Side-chain swaps in a minibinder against Trichinella FAHD1

The target was the mitochondrial oxaloacetate tautomerase FAHD1 from Trichinella. Its site consisted of strands and adjoining loops, where exposed hydrophobic side chains lay among charged and polar ones.

Target sequence: MTSDKIKQFYKYGRKIVAVVRNYREHAMEMGQGIPEKPIFFIKPSTAYVTEGLPICVIPKWCQKMQHEVELGVVIGKTAKQITNANAMDFVAGYCLALDMTARDLQEHAKANGQPWFISKGFDTSCPVSKFIDKMQIENPSSIELLCSVNGQVKQRGNTKQMIFTIPQLLAAVTEDVTMEEGDLLLTGTPSGVSTVKRGDVIECILGNEILRMKFEIA

Starting binder, 90 residues: NDDFEIEKLDIDDDDDDDDDGGGFEVEYFAVKRGDDTFLLTVYIADNGREYFSLEFVDPDITEEESDELVEENFDDIVRFYKEYRRERQQ

Here is the predicted structure of the unmutated complex.
């Protein structure tokens, strides 16, 4: 029986851990190399927004807001220094997520060796779908992600294209950072990120509509 | 609409033995308007819901010029495709 804390991970989870460039074609479109090891950043839990109030707000200072559709992994129990072999035992299930990014600020931060806390962590920067139990997805390592803007598909990828697998990501992050029940791991985004503007509608789909979510940009 | 011509393309890049997971059926169309040619990709869910992407087919223009042409034509092309598909269903 899945706990309310897991089903409402966006309400009770303490952190969102995300990974840098975990899809080869996305790394290529960004003009950047492929990491030798997983590189992580954090989005605060105040970044969450759900379909109950499905509005992602572009900050006034942001000129280049971009979507990043990702498979989210919801942690089911405390994971500390876990291994590739046992990692999936700690997964409760999945969600769709958008790793909304203030790209102009992120590019500035990259150029100046500065943190990405604001460019990735601003309020409403992590739209998420409802939770789905891990038993409802037969193969999370080979499932499609699709993101459209105003009806036009921008991102389409498959989790089999990930450079680091879910077990590898979980083993890497939990080496030094404990993941707790209800925490979220964002597993990376495929190619096709694009700039959105106020009034745009983003729709994301997992697999053959196993999950769908829809958000308005304000 | 006599501004557009459309042709279904027999491209199947999903014919990979290790990729039978829950994906969309994908169809490709060449769509012409005057001298302009677009590649329309149609993603079809099991329930019949369609999703679209559009690319301008010309290697000699910038990405910015291509994006502008796609934006200007997307709604018209999708409308034309839907009329084309509807006519073939009857």
């Amino acid at each position: 029986m899945t706990s309310d804390k897991i089903k409402q991970f966006y309400k009770y989870g303490r952190k969102i851990v995300a990974v840098v460039r975990n899809y080869r074609e996305h790394a290529m479109e960004m003009g950047q190399g492929i990491p030798e090891k997983p590189i992580f950043f954090i989005k605060p839990s105040t970044a969450y927004v759900t379909e109950g109030l499905p509005i992602c707000v572009i900050p006034k200072w942001c000129q280049k807001m971009q979507h990043e559709v990702e498979l989210g992994v919801v942690i089911g129990k405390t994971a500390k220094q876990i291994t590739n072999a046992n990692a999936m035992d700690f997964v409760a299930g999945y969600c769709l997520a958008l790793d909304m990014t203030a790209r102009d600020l992120q590019e500035h931060a990259k150029a100046n060796g500065q943190p990405w806390f604001i460019s990735k962590g601003f309020d409403t920067s992590c739209p998420v779908s409802k939770f789905i139990d891990k038993m409802q997805i037969e193969n999370p390592s080979s499932i499609e992600l699709l993101c459209s803007v105003n009806g036009q598909v921008k991102q389409r990828g498959n989790t089999k294209q990930m450079i680091f697998t879910i077990p590898q990501l979980l083993a890497a992050v939990t080496e030094d950072v404990t993941m707790e029940e209800g925490d979220l791991l964002l597993t990376g985004t495929p190619s096709g990120v694009s700039t959105v503007k106020r009034g745009d509608v983003i729709e994301c789909i997992l697999g053959n509509e196993i999950l769908r979510m829809k958000f308005e940009i304000a | 609409n006599d501004d557009f011509e459309i042709e279904k393309l027999d491209i199947d890049d999903d014919d990979d033995d290790d990729d039978d997971g829950g994906g969309f059926e994908v169809e490709y169309f060449a769509v012409k308007r005057g001298d302009d040619t677009f590649l329309l990709t149609v993603y079809i869910a099991d329930n019949g819901r369609e999703y679209f992407s559009l690319e301008f087919v010309d290697p000699d223009i910038t990405e910015e010029e291509s994006d502008e042409l796609v934006e200007e034509n997307f709604d018209d092309i999708v409308r034309f495709y839907k009329e084309y598909r509807r006519e073939r269903q009857q």

In the starting model, the binder's aromatic residues covered target L146, V153 and I205, while two binder loops hydrogen-bonded to target N208 and E209. All structures and outcomes here were computed, with each verdict resting on a predicted interface and none on an experiment. Each candidate was made from the best design so far, called the baseline, and compared with it. Swapped positions always belong to the binder.

Candidate 1. The swaps were F to L at position 24, a loop residue resting on target L146 and I205, and S to T at position 53, which grazed target V153 from the fourth strand. Predicted binding was essentially unchanged, and neither was kept. L24 lay against target N208 and bonded through its backbone to target E144, while T53 remained marginal. Binder G23 lost its bond to target N208, so gains and losses may have cancelled.

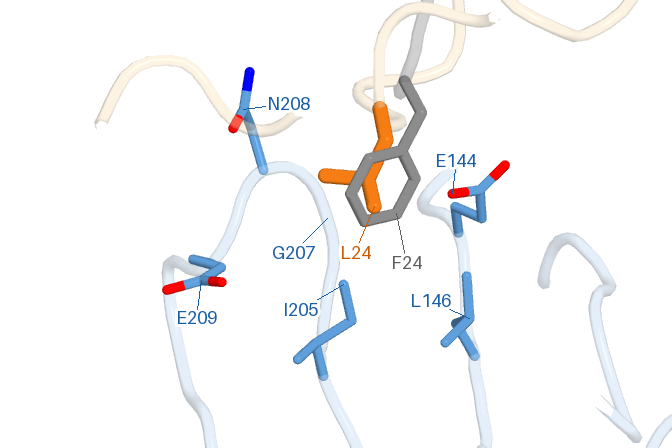
F to L at position 24, with the old side chain gray, the new one orange and target residues, including E144, L146, I205 and N208, blue. These views use one predicted model apiece and draw its polar contacts as dashes; some don't hold up in repeat predictions, and the text doesn't count them.

Candidate 2. Two loop swaps were paired: G to N at position 22, previously just brushing target G207 and N208, and N to S at position 47, hydrogen-bonded to target E209. The pair was predicted to strengthen binding and entered the baseline. N22 made a backbone-to-backbone hydrogen bond with target N208, and S47 preserved the bond to E209. Better anchoring of the glycine-rich loop was a plausible cause, although neither swap was tested alone.

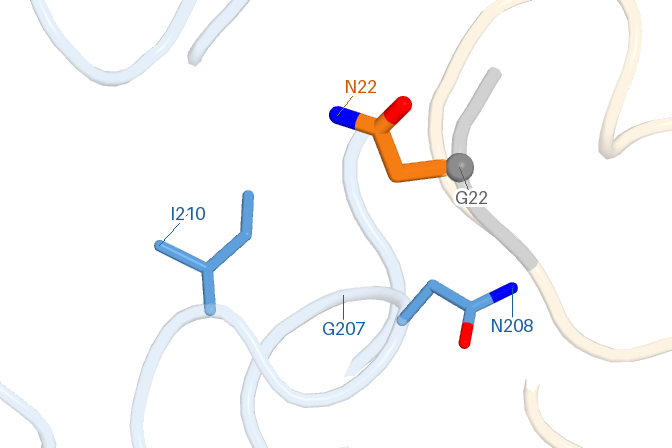
G to N at position 22, with target G207, N208 and I210.

Candidate 3. R to D at position 49 reversed the charge of a fourth-strand residue that lay against target E209 and R212, forming a salt bridge with the former. The reversal was predicted to weaken binding and was discarded. D49 bridged to R212 instead but placed its negative charge near E209, and binder Y51 lost its packing against that glutamate. Pairing with E209 apparently mattered more than relieving repulsion from R212.

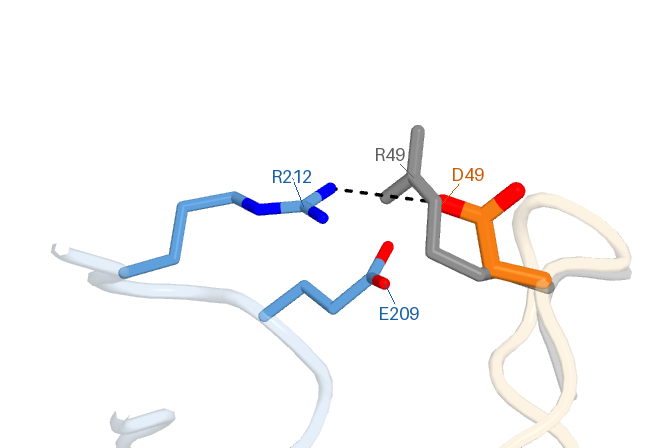
R to D at position 49, with target E209 and R212.

Candidate 4. F to L at position 24 was made alone, replacing a ring that now rested on target E144 and L146. This time it was predicted to strengthen binding, and it was carried forward. L24 retained the backbone bond to E144 and packed against target I205 and N208, where a smaller, branched side chain may have fitted better. The contrast with candidate 1 could have reflected the presence of N22 and S47 or the absence of T53.

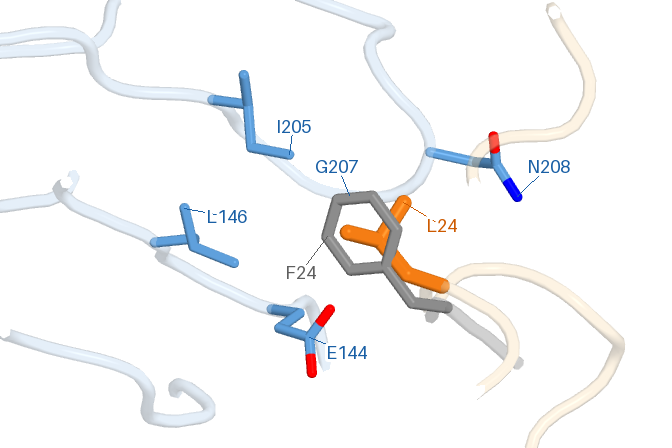
F to L at position 24, with target E144, L146, I205 and N208.

Candidate 5. Four swaps came together: D to K at position 20, Y to D at position 43, A to T at position 45 and S to K at position 47. D20 had no stable partner, Y43 on the third strand covered target V153 and R156, and A45 and S47 engaged target E209. The set was predicted to weaken binding greatly and was rejected. D43 formed a salt bridge with R156 but approached the like charge of target E144. T45 gained a hydrogen bond to E209, K47 lost one, and K20 remained unengaged. Loss of the aromatic cover probably contributed, though its share could not be separated.

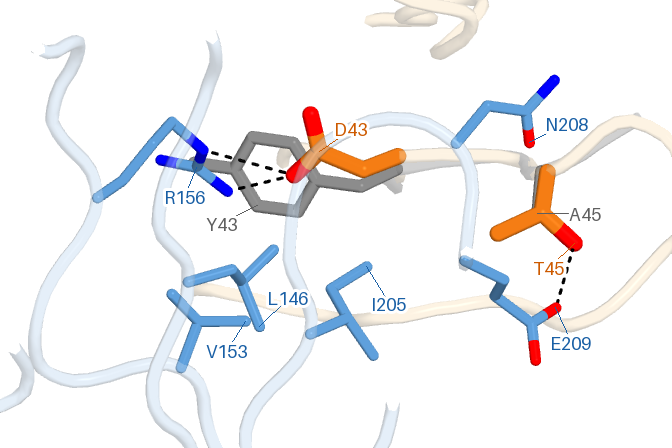
Y to D at position 43 and A to T at position 45, with target L146, V153, R156 and E209.

Candidate 6. D to L at position 15 altered a residue in the long acidic loop that had no lasting contact with the target. The prediction showed no appreciable change in binding, so the baseline stood. The leucine found no partner either, which probably explained the result.

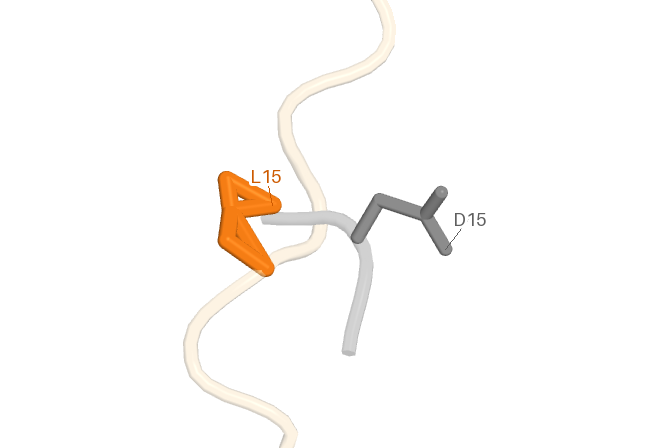
D to L at position 15, with the old binder laid onto the new pose and no target residue near enough to draw.

Candidate 7. The strand swaps were Y to Q at position 43, A to L at position 45, R to D at position 49 and F to T at position 52. Y43 had contacted target V153 and R156, A45 and R49 had met target E209, and F52 had paired its backbone with that of V153. Binding was predicted to weaken sharply, and all four were dropped. The binder could not be placed reliably, leaving no new contacts to interpret. Removing two aromatics while repeating the reversal at position 49 may have disrupted the strand face.

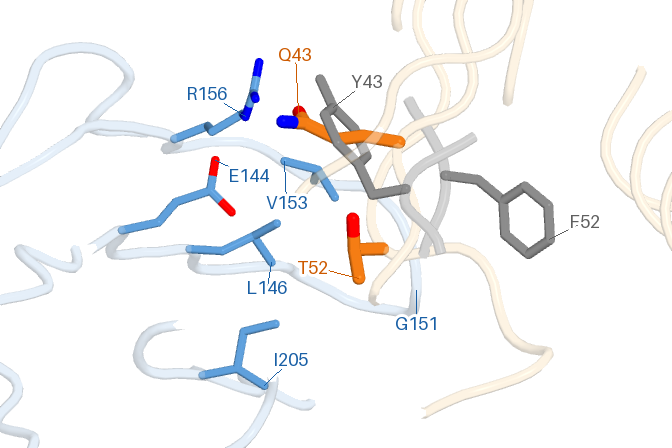
F to T at position 52 and Y to Q at position 43, laid onto the earlier design's pose, with target L146, G151, V153 and R156.

Candidate 8. Y to H at position 51 replaced a fourth-strand tyrosine that lay on target I205 and E209 and hydrogen-bonded to the latter. The swap was predicted to weaken binding and was not retained. Histidine kept the hydrogen bond and the I205 contact but no longer packed against E209, suggesting that the larger ring's coverage mattered alongside its polar tip.

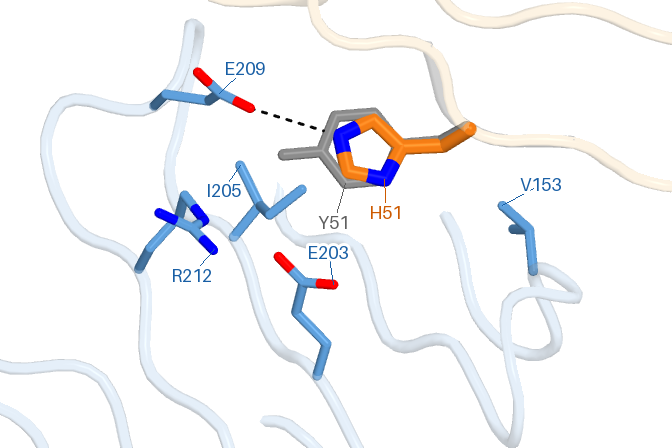
Y to H at position 51, with target V153, I205 and E209.

Candidate 9. V to W at position 26, a second-strand residue only skimming target R156, accompanied D to Q at position 46, a loop residue holding target N208 through backbone and side-chain hydrogen bonds. Together they were predicted to weaken binding, leaving the baseline in place. W26 bonded to target E144 and covered target L146 and R156, but binder Y43 lost its packing on V153 and R156, and Q46 scarcely reached N208. The bulky indole may have displaced Y43 while the glutamine loosened a loop anchor.

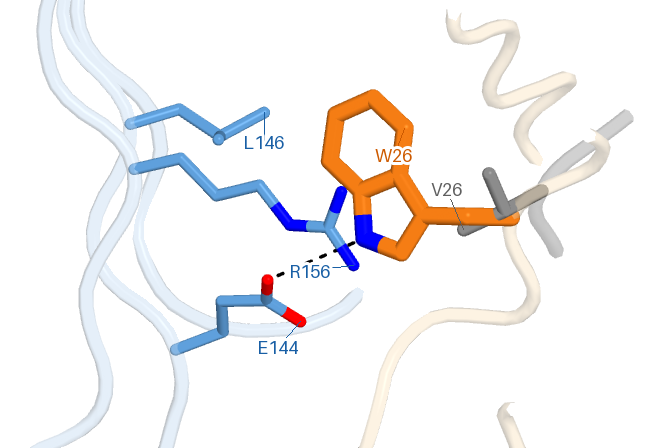
V to W at position 26, with target E144, L146 and R156.

Candidate 10. This candidate combined N to D at position 22, L to W at position 24, R to N at position 49 and E to R at position 71. N22 had bonded to target N208, L24 had rested on target I205 and N208, R49 had bridged to target E209, and E71 in the helix had grazed target Q152. The combination was predicted to weaken binding and was set aside. D22 reached target E144, W24 lay on target L146 and N208, and N49 hydrogen-bonded to E209. Possible costs included the missing salt bridge, the loss of binder G23's bond to N208, and repulsion between R71 and target K197.

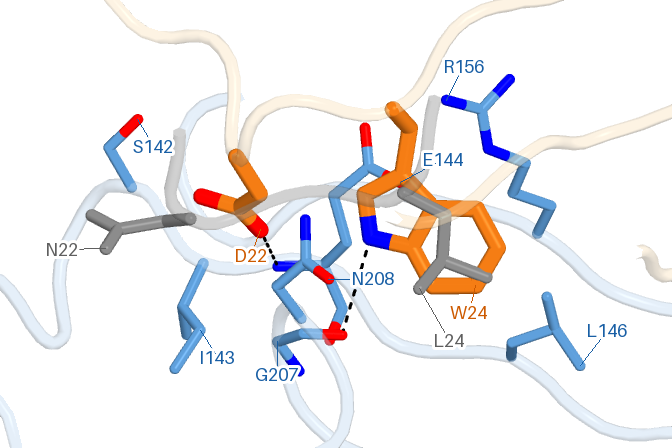
L to W at position 24 and N to D at position 22, with target E144, L146, G207 and N208.

Candidate 11. D to G at position 3 and D to L at position 15 removed two loop charges, neither in steady contact with the target. Predicted binding stayed about level, and the swaps were not adopted. G3 remained free and L15 only brushed target K160, apparently too little to matter.

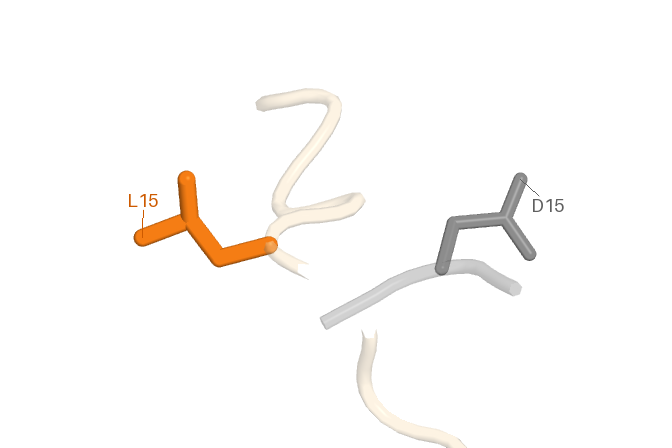
D to L at position 15, with the old binder superimposed on the new pose and no target residue within drawing range.

Candidate 12. The swaps were D to P at position 14, D to L at position 15, D to Q at position 16 and E to D at position 71. D14 had formed a salt bridge with target R156, D15 and D16 had lacked stable partners, and E71 had lightly touched target Q152. This set was predicted to strengthen binding and became the baseline. L15 now packed against target R156 and Q161 and bonded through its backbone to target K160, while binder D13 took over the salt bridge. P14, Q16 and D71 made only glancing contacts. Because L15 had twice made no difference, its new neighbours, perhaps the rigid proline, may have helped position it.

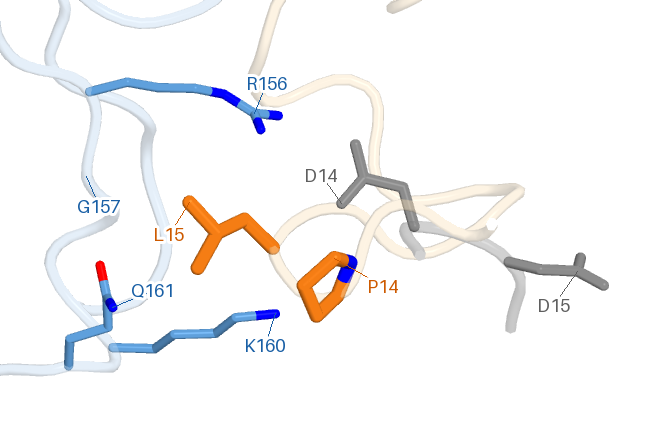
D to L at position 15 and D to P at position 14, with the old binder laid onto the new pose, beside target R156, G157, K160 and Q161.

Candidate 13. Q to N at position 89 shortened a residue at the end of the helix that had no persistent target contact. Binding was predicted to remain much the same, and the baseline was kept. N89 was equally unengaged, consistent with a position outside the interface.

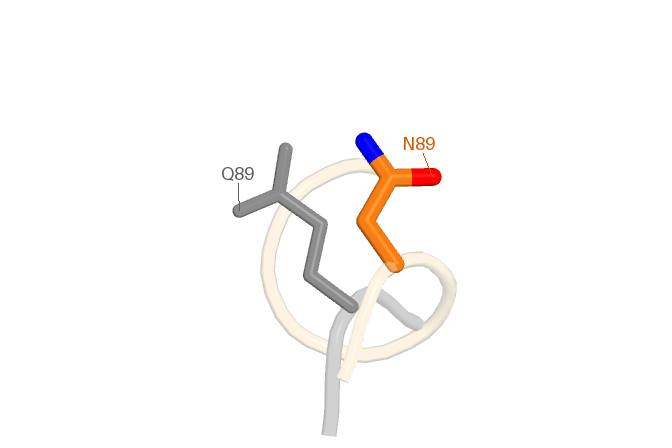
Q to N at position 89, with no target residue close enough to show.

Candidate 14. L to T at position 15 was joined by N to D at position 22, L to I at position 24 and F to Q at position 74. In the baseline, L15 met target R156, K160 and Q161, and N22 now lay along target S142 to E144. L24 touched target E144 and N208, and F74 in the helix covered target G151 and Q152. These swaps were predicted to weaken binding severely, and none was kept. T15 hydrogen-bonded to R156 without the former packing, D22 lost its bonds and sat near the like charge of target E138, and I24 and Q74 hardly reached the surface. The drop probably reflected several anchors loosening at once.

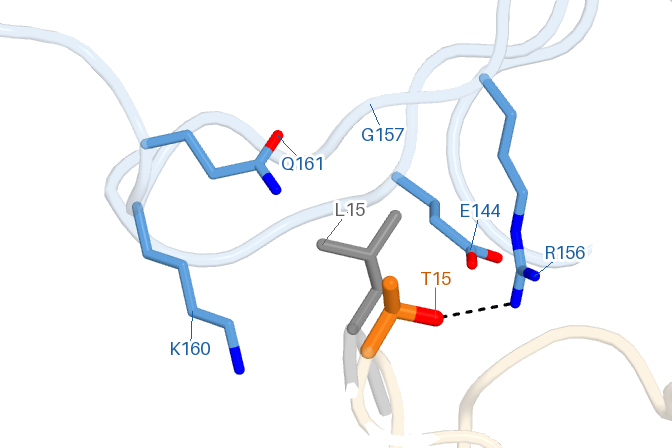
L to T at position 15, with target R156, K160 and Q161.

Candidate 15. L to E at position 15 replaced the leucine lying on target R156 and Q161, and Y to E at position 51 replaced the tyrosine engaging target I205 and E209. The two glutamates were predicted to weaken binding and were discarded. E15 still touched R156 and hydrogen-bonded to Q161, but lost the backbone bond to target K160. E51 stayed on I205 and exchanged its E209 bond for one to target S148, close to the negative charge of target E203. That repulsion and the lost contacts likely outweighed a new salt bridge from binder R49 to E203.

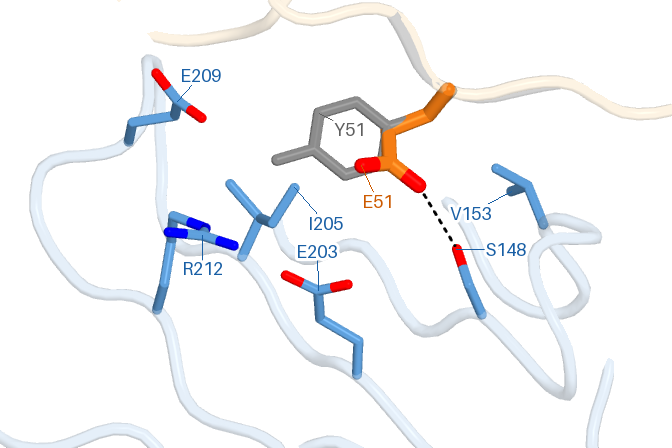
Y to E at position 51, with target S148, E203, I205 and E209.

Candidate 12 was the best design overall. It carried P14, L15, Q16, N22, L24, S47 and D71, which together were predicted to strengthen binding greatly over the start, and its interface was modelled with confidence.

Final sequence: NDDFEIEKLDIDDPLQDDDDGNGLEVEYFAVKRGDDTFLLTVYIADSGREYFSLEFVDPDITEEESDELVDENFDDIVRFYKEYRRERQQ

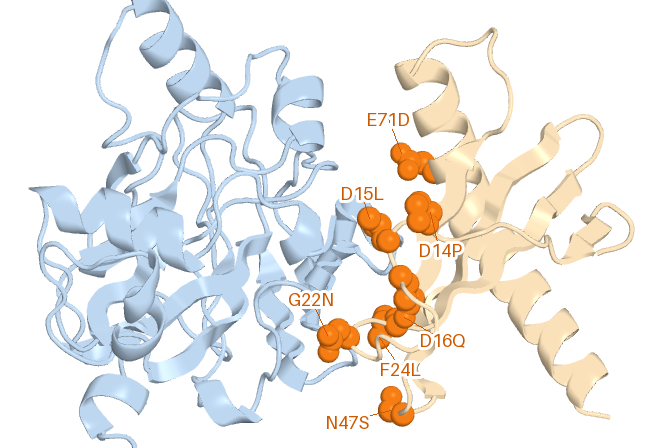
The final complex, with the target pale blue, the binder pale orange and side chains that differ from the start as orange spheres.

The predictions favored a binder with aromatic cover over the target's strands: Y43 on target L146, V153 and R156, Y51 on target I205, and F74 on target G151 and Q152, beside the backbone pairing of F52 with target V153. Of these, only Y51 was tested alone. Around target N208 and E209, they favored aspartate at binder position 46, small residues at 45 and 47, and arginine at 49. In the long loop, they favored leucine at 24, asparagine at 22 and, in the company of P14 and Q16, leucine at 15. Swaps outside the interface offered little on their own. The changes to avoid were acid at 49 and a smaller or acidic residue at 51 and, on the evidence of combined swaps, non-aromatic polar residues at 43, 52 or 74, acid at 22, and tryptophan at 24 or 26.